# Changing a nanobody against a peptidase A2 domain protein

The target is a peptidase A2 domain-containing protein from the unclassified Parcubacteria group, and the binder is a nanobody.

Target sequence, possibly a single domain: MIFPYRPYEVQPTPWFPEGIVYRPTIPVRVASAGRDTTVVSLVDTGADETVLPDFLVSYLGIETDTRKEATFRGIGGQPVHGVFGDVTLELQEGQRSYRWETTVAFISGPTVAVLGRHGFLDHFRATFDDVQRKLHLQFYHKPRRRRRSKTGMPDRPV

Starting nanobody: QVQLVESGGGLVQAGGSLRLSCAASGITFSNVVMGWYRQAPGKERELVAGIKLKDGFRYYADSVKGRFTISRDNAKNTVYLQMNSLKPEDTAVYYCAAFDLDPFDGGYWGQGTQVTVSS

Co-folded model of the target and the binder:
């Protein structure tokens, strides 16, 4: 699958007066409980978790597990608390679509929707082509391990 | 450049009503969630109510259902929060927020407006 980078307005500065940057953001369909919405989200190799805004919990009717909480710290050091919940994600390019179930973190407030290492990038071979401003995603099915016991770590569900 | 300006905060007696307004400027996107968050002293910021502009779907925190109503005026790019039957626990700074679902640029906050409910 190939996704062109999208243009975004940013604060102009004397050394960057154009005020436009291109980011690897893609439309992802988020579904739960018979509702869905498309969220344009940043594909971010620097993010450990896939993170979505918490309004989606109410909008999609997502059951969250308050025992699975995490604190997220961005640049600037302010902690943001999140809860985990299960969703179906779907990518579509023309006739091709890829769907999978995953666990994502929901955080409070208007925030960047982020497709991180767990819950998104662990399903793809990704190529970031900044010269052509294109993201290439190749769906990569990892071999399933035989189930012997529950993998119950709160921060890294399988 | 997106700017959010809140108005309508103030001091009110318990059982009273307030209407908050959030005027948005520089919004050029159609797939936006606008809403209200609040933060009381010593508490985390929490979602109060929101509206998805594209489909008009409204949602509320359980603590405000039946008392608060979110609405919009697309002609003025303004979102309103009608707050009825106010309680002392509704005392907080109320923030207007906007989140762009397409294209990505994170989100925008207003400066906040104080709501104080006296018993």
């Amino acid at each position: 699958m190939i996704f062109p980078y999208r243009p975004y307005e940013v604060q102009p500065t004397p050394w960057f007066p154009e005020g436009i940057v291109y980011r690897p953001t893609i439309p992802v369909r988020v579904a739960s409980a018979g509702r869905d919405t498309t969220v344009v989200s940043l594909v971010d190799t620097g993010a450990d978790e896939t993170v979505l805004p918490d309004f989606l919990v109410s909008y999609l009717g997502i059951e969250t597990d308050t025992r699975k909480e995490a604190t997220f710290r961005g640049i600037g050091g302010q902690p943001v608390h999140g809860v985990f919940g299960d969703v179906t994600l779907e990518l579509q390019e023309g006739q091709r679509s890829y769907r999978w179930e995953t666990t994502v973190a929901f955080i409070s407030g208007p925030t960047v929707a982020v497709l991180g290492r767990h819950g998104f990038l662990d399903h793809f071979r990704a190529t970031f082509d900044d010269v052509q401003r294109k993201l290439h995603l190749q769906f990569y099915h990892k071999p399933r391990r035989r189930r012997r016991s529950k993998t119950g770590m709160p921060d890294r569900p399988v | 450049q997106v700017q959010l300006v809140e108005s309508g905060g103030g001091l009110v007696q318990a059982g009273g009503s307030l209407r908050l307004s959030c005027a948005a400027s520089g919004i050029t996107f159609s797939n936006v969630v606008m809403g209200w968050y609040r933060q009381a002293p010593g508490k985390e910021r929490e979602l109060v109510a929101g509206i998805k502009l594209k489909d008009g779907f409204r949602y509320y925190a359980d603590s405000v259902k039946g008392r608060f109503t979110i609405s919009r005026d697309n002609a003025k790019n303004t979102v309103y929060l009608q707050m009825n039957s106010l309680k002392p626990e509704d005392t907080a700074v109320y923030y207007c927020a906007a989140f762009d679902l397409d294209p990505f640029d994170g989100g925008y906050w207003g400066q906040g407006t104080q709501v104080t409910v006296s018993s």

The target site spans a helix (D54 to Y59), several strands (including Y8, R35, T37 to V40 and P53) and a loop (S108 to V112). Numbering runs sequentially along each chain, with no antibody scheme.

All structures and outcomes here are computed predictions, and real binding may differ. The starting nanobody, which cannot be placed reliably on the target, is the current lead until a variant scores above it.

## F99L

Q: What happens when leucine replaces phenylalanine at binder position 99, in CDR3?

A: The variant scores above the start and becomes the current lead. The nanobody now takes a defined position, with its L99 against target P53 and P110. Leucine suits these nonpolar rings, but without a reliable starting structure, its advantage over phenylalanine is unexplained.

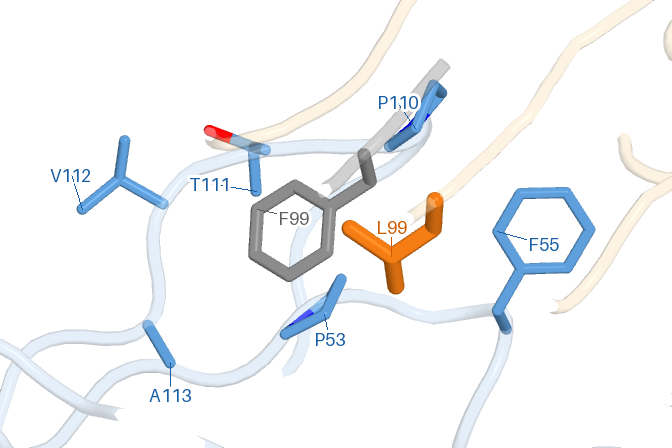
F99L, with the old side chain gray, the new one orange, and target residues including P53, F55 and P110 blue. Here and below, any dashes link polar atoms that lie close in one sampled model; only those that persist from model to model count as bonds in the text.

## G107N

Q: How does asparagine fare in place of the binder's CDR3 glycine 107?

A: It scores far below the current lead and is dropped. G107 only grazes target P110, yet with N107 the binding position becomes uncertain. Glycine may provide a backbone shape or close approach that a larger residue cannot.

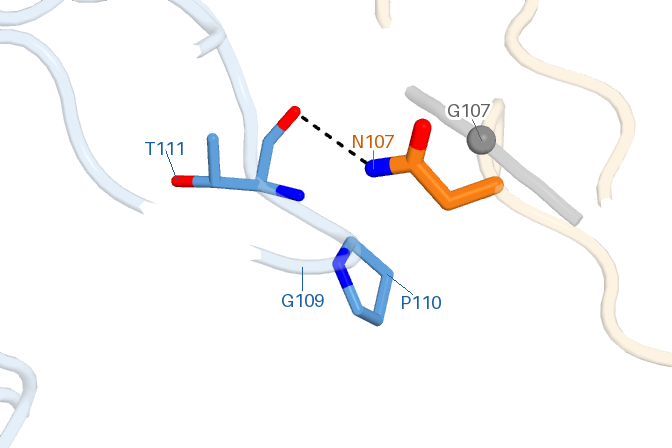
G107N beside target G109, P110 and T111.

## V33F

Q: What does an aromatic ring do at binder position 33, in CDR1?

A: The change is predicted to strengthen binding and is kept. Valine reaches only target F55, whereas phenylalanine also meets L56 and Y59, probably covering the helix's hydrophobic face better. Binder G107 also gains a backbone hydrogen bond with target P110.

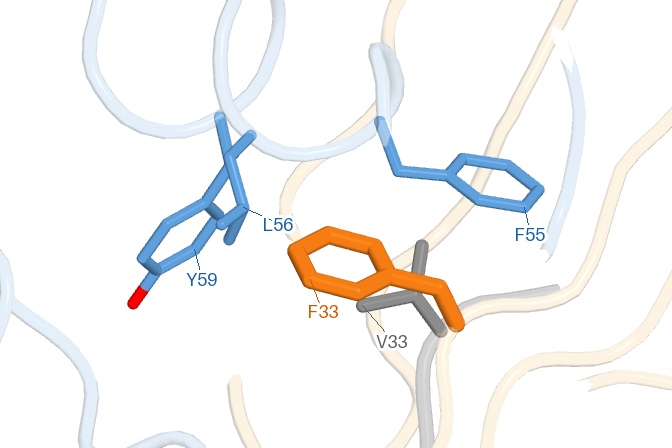
V33F with target F55, L56 and Y59.

## K52F + F104G

Q: What if the binder gains a phenylalanine in CDR2 and trades one for glycine in CDR3?

A: The pair scores above the current lead, and both changes carry forward. Binder K52 hydrogen-bonds to target T37 and Y59; F52 instead lies against the rings of target F55 and Y59. Binder F104 rests on target Y8, T25, V40, S41, L42 and V112, a patch that G104 merely skims.

Neighbouring contacts shift. Binder L101 reaches target F55, while binder P103 and D105 engage target Y8. Binder F33 loses target L56 and Y59, and binder Y37 loses target F55. Aromatic packing or a resettled CDR3 could explain the gain, but neither change is tested alone.

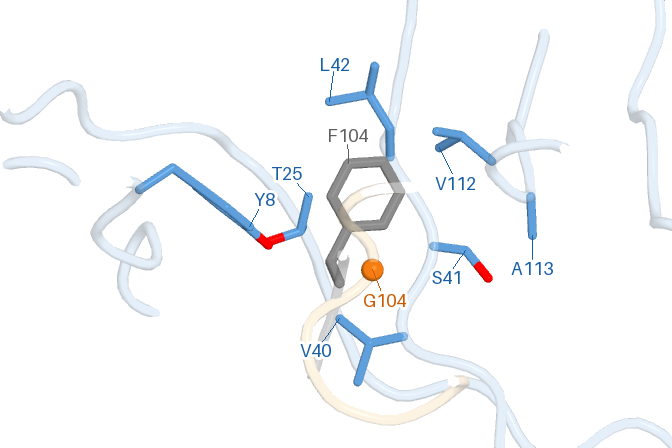
F104G among target residues including Y8, T25, V40 and V112.

## F33V + L101W

Q: What follows from restoring the binder's CDR1 valine while placing tryptophan in CDR3?

A: Predicted binding weakens sharply, so the current lead stays. Binder position 33 still touches target F55. Like L101, W101 contacts target V39 and bonds to the V40 backbone, but it trades packing against F55 for V40. Binder Y37 gains a hydrogen bond to target G109. Thinner coverage of the helix or tryptophan's bulk may be responsible; the pair cannot separate them.

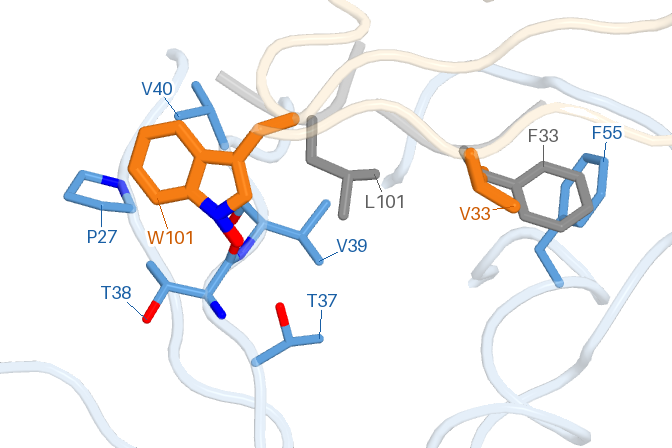
F33V + L101W with target residues including V39, V40 and F55.

## F57M + G107Q

Q: How does the binder respond to methionine at CDR2 position 57 and glutamine at CDR3 position 107?

A: This variant scores far below the current lead and is set aside. Beforehand, F57 lies against target R35, S58 and Y59, and G107 bonds to the backbone of target P110. Afterwards, no dependable arrangement emerges. The resemblance to G107N suggests that losing glycine could suffice, though F57M may contribute.

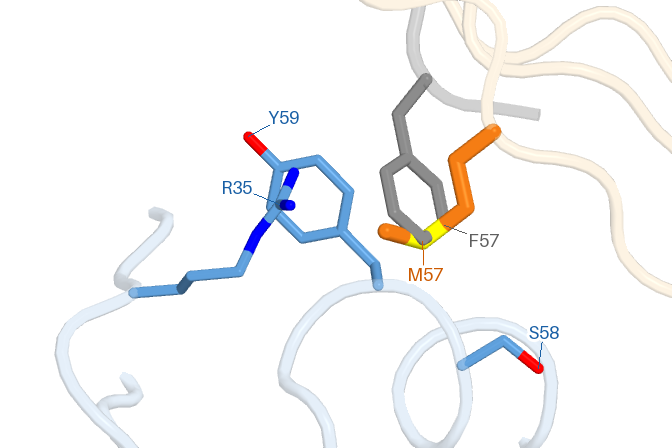
F57M with target R35, S58 and Y59.

## D105K

Q: What does reversing the charge at binder position 105, in CDR3, do?

A: It is predicted to weaken binding, and aspartate stays. D105 leans on target Y8 and forms a salt bridge with target R23; lysine only brushes Y8. Binder L101 and P103 lose their hydrogen bonds to target V40 and Y8, and L101 leaves target F55, although binder Y37 and P103 gain other contacts. A positive charge near R23 plausibly pushes the loop out of place.

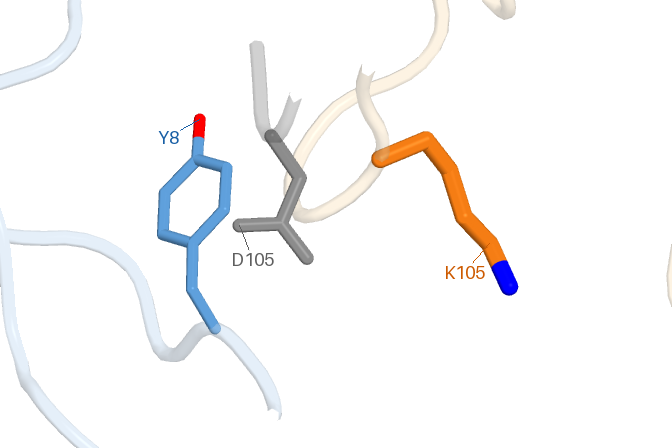
D105K near target Y8, with the old binder laid onto the new pose.

## D102S

Q: What about serine for the binder's CDR3 aspartate 102?

A: The variant scores about level with the current lead and is not adopted. Either residue makes only glancing contact with target R6 and V40, so this charge seems to matter little.

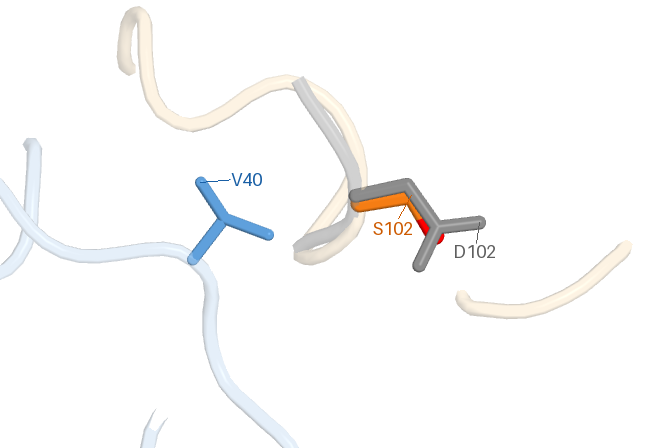
D102S near target V40.

## F57E + G107M

Q: How do glutamate at binder position 57 and methionine at 107 compare with phenylalanine and glycine?

A: They score far below the current lead and are discarded. The nanobody has no reliable placement, so any pairing of its E57 with target R35 cannot be judged. Losing the CDR2 ring against the target helix, the CDR3 glycine beside target P110, or both may be the cause.

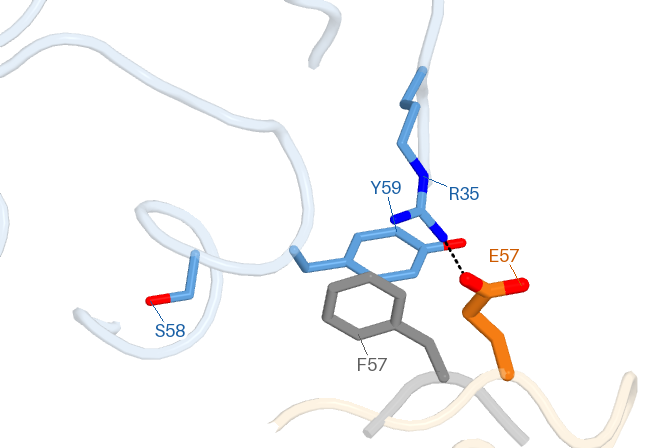
F57E with target R35, S58 and Y59.

## F57L + D105P

Q: What results from leucine at binder position 57 together with proline at 105?

A: Binding is predicted to weaken greatly, and neither change is kept. L57 retains target Y59 but loses R35 and S58. P105 retains target Y8 but cannot form the salt bridge with R23. Leucine's shorter reach and proline's constraint on the CDR3 backbone are both plausible causes.

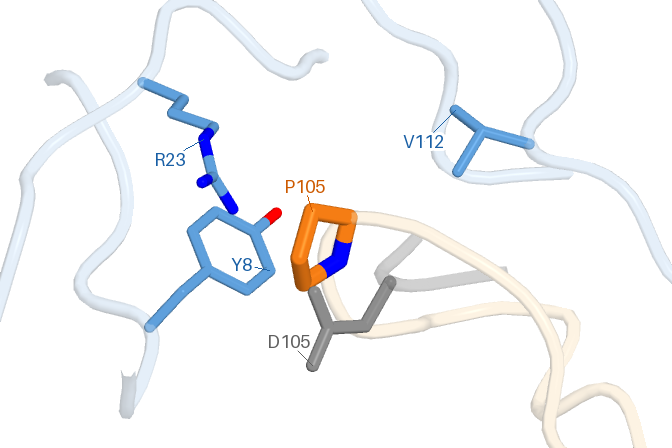
D105P with target Y8, R23 and V112.

## D105I

Q: How does isoleucine alone fare at binder position 105?

A: Predicted binding is essentially unchanged, and D105 stays. Isoleucine keeps the contact with target Y8 while giving up the salt bridge to R23. That bridge therefore looks dispensable, which suggests that lysine's penalty comes from its positive charge or poorer contact with Y8.

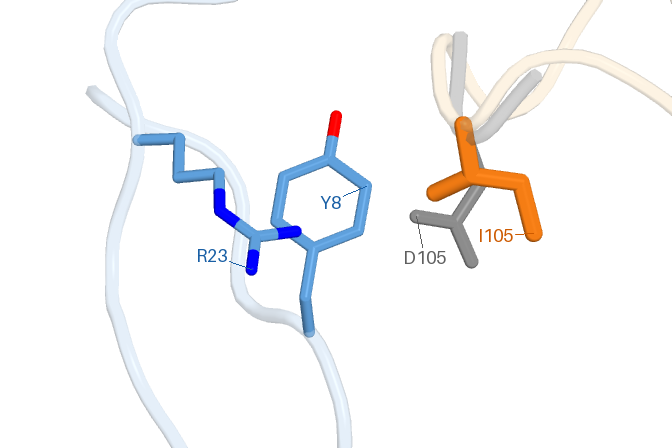
D105I with target Y8 and R23.

## P103L

Q: What happens when the binder's CDR3 proline 103 becomes leucine?

A: The variant scores above the current lead and replaces it. Both residues hydrogen-bond through their backbone to target Y8, so the contacts do not explain the gain. Removing proline's ring may let the loop settle more comfortably.

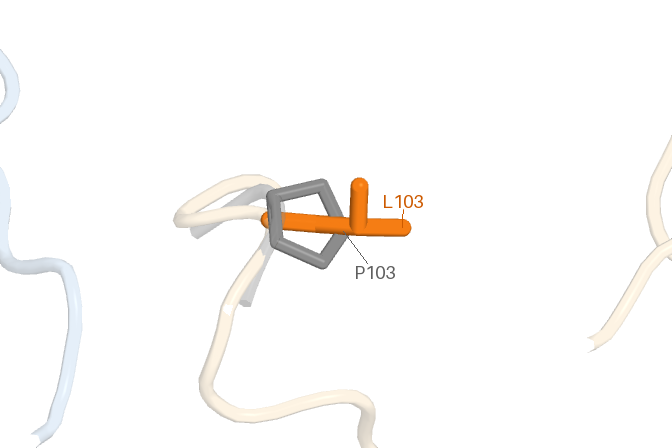
P103L, with no target residue close enough to draw.

## A98M

Q: What does a longer side chain do at binder position 98, in CDR3?

A: It scores about the same as the current lead, which keeps alanine. Methionine, like alanine, scarcely reaches target P110, and binder Y37 loses its contact with that proline. The extra length apparently adds nothing to the interface.

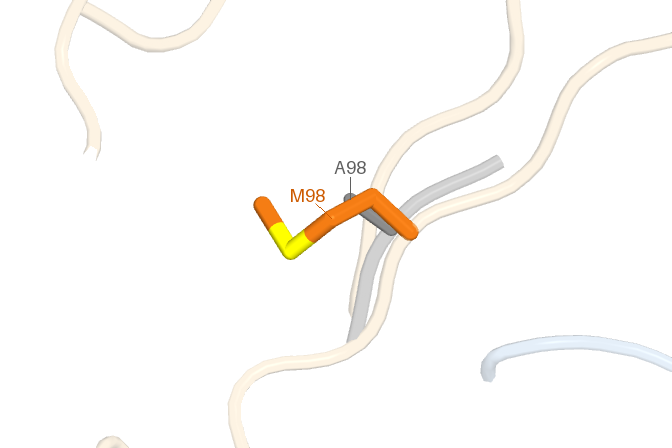
A98M, with no target residue near enough to show.

## Y59L + L99F

Q: What if the binder's CDR2 tyrosine 59 becomes leucine and its position 99 returns to phenylalanine?

A: Together they are predicted to strengthen binding, and both are kept. Binder L59 holds tyrosine's contact with target S58 and adds F55. Binder F99 keeps target P53, F55 and P110 and adds V39. Elsewhere, binder Y37 gains target D54, binder F52 gains target L56, and binder L101 exchanges target F55 for T37.

Fuller hydrophobic packing is a likely reason, though neither change is isolated. Since F99L helps in the starting design, the preferred residue at 99 may depend on its surroundings.

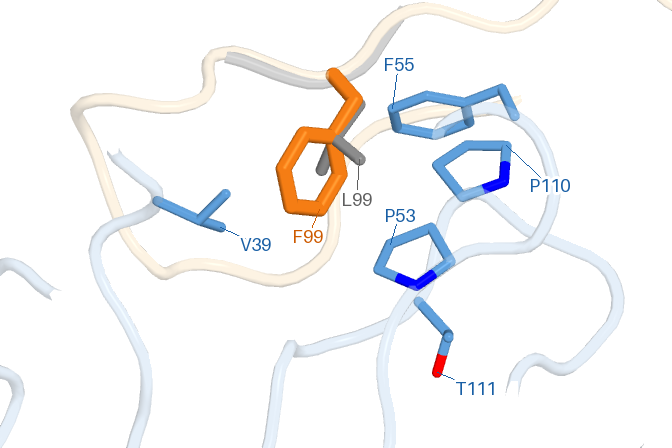
L99F with target V39, P53, F55, P110 and T111.

## A97V

Q: How does valine compare with alanine at binder position 97, at the base of CDR3?

A: The two score roughly alike, so alanine remains. Both sit against target P110. With valine, binder F99 loses target V39 and binder G106 loses its backbone hydrogen bond with target T111, at no evident net cost.

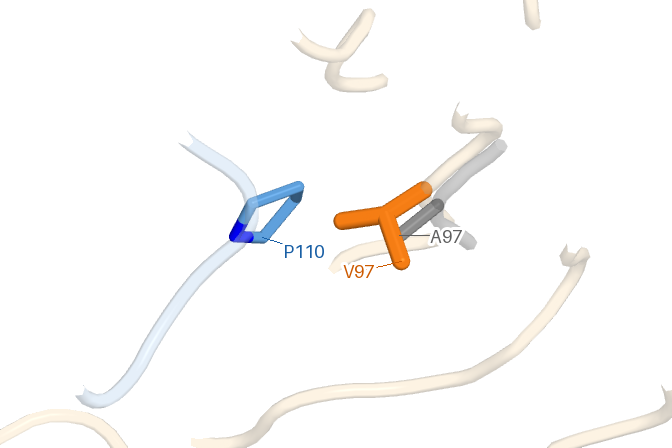
A97V beside target P110.

## What the predictions favor

The best design carries V33F + K52F + Y59L + P103L + F104G. It scores far above the start and has a confidently predicted interface.

Final sequence: QVQLVESGGGLVQAGGSLRLSCAASGITFSNVFMGWYRQAPGKERELVAGIFLKDGFRLYADSVKGRFTISRDNAKNTVYLQMNSLKPEDTAVYYCAAFDLDLGDGGYWGQGTQVTVSS

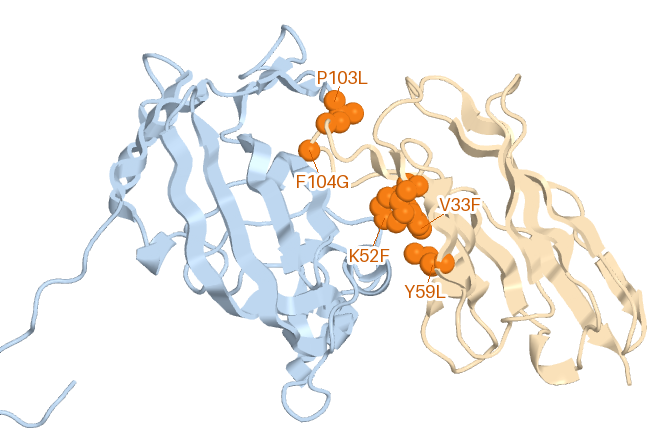
The final complex, with the target pale blue, the binder pale orange and side chains that differ from the start as orange spheres.

The predictions favor hydrophobic cover for the target helix around F55, L56 and Y59, supplied by binder phenylalanines 33, 52 and 57 and leucines 47 and 59. Binder position 99 suits a hydrophobic residue spanning target P53 and P110. Polar contacts border this patch: binder Y37 hydrogen-bonds to target D54 and G109, and binder D55 forms a salt bridge with target R35.

CDR3 also uses its backbone, with binder L101, L103 and G106 bonding to target V40, Y8 and T111, respectively. Leucine is preferred to proline at 103, position 105 accepts aspartate or isoleucine, and the changes tried at 97, 98 and 102 make little difference.

In the binder, the predictions argue against replacing G107 or putting lysine at 105. Replacing F57, or introducing W101 or P105, also looks risky, although that evidence comes only from paired changes.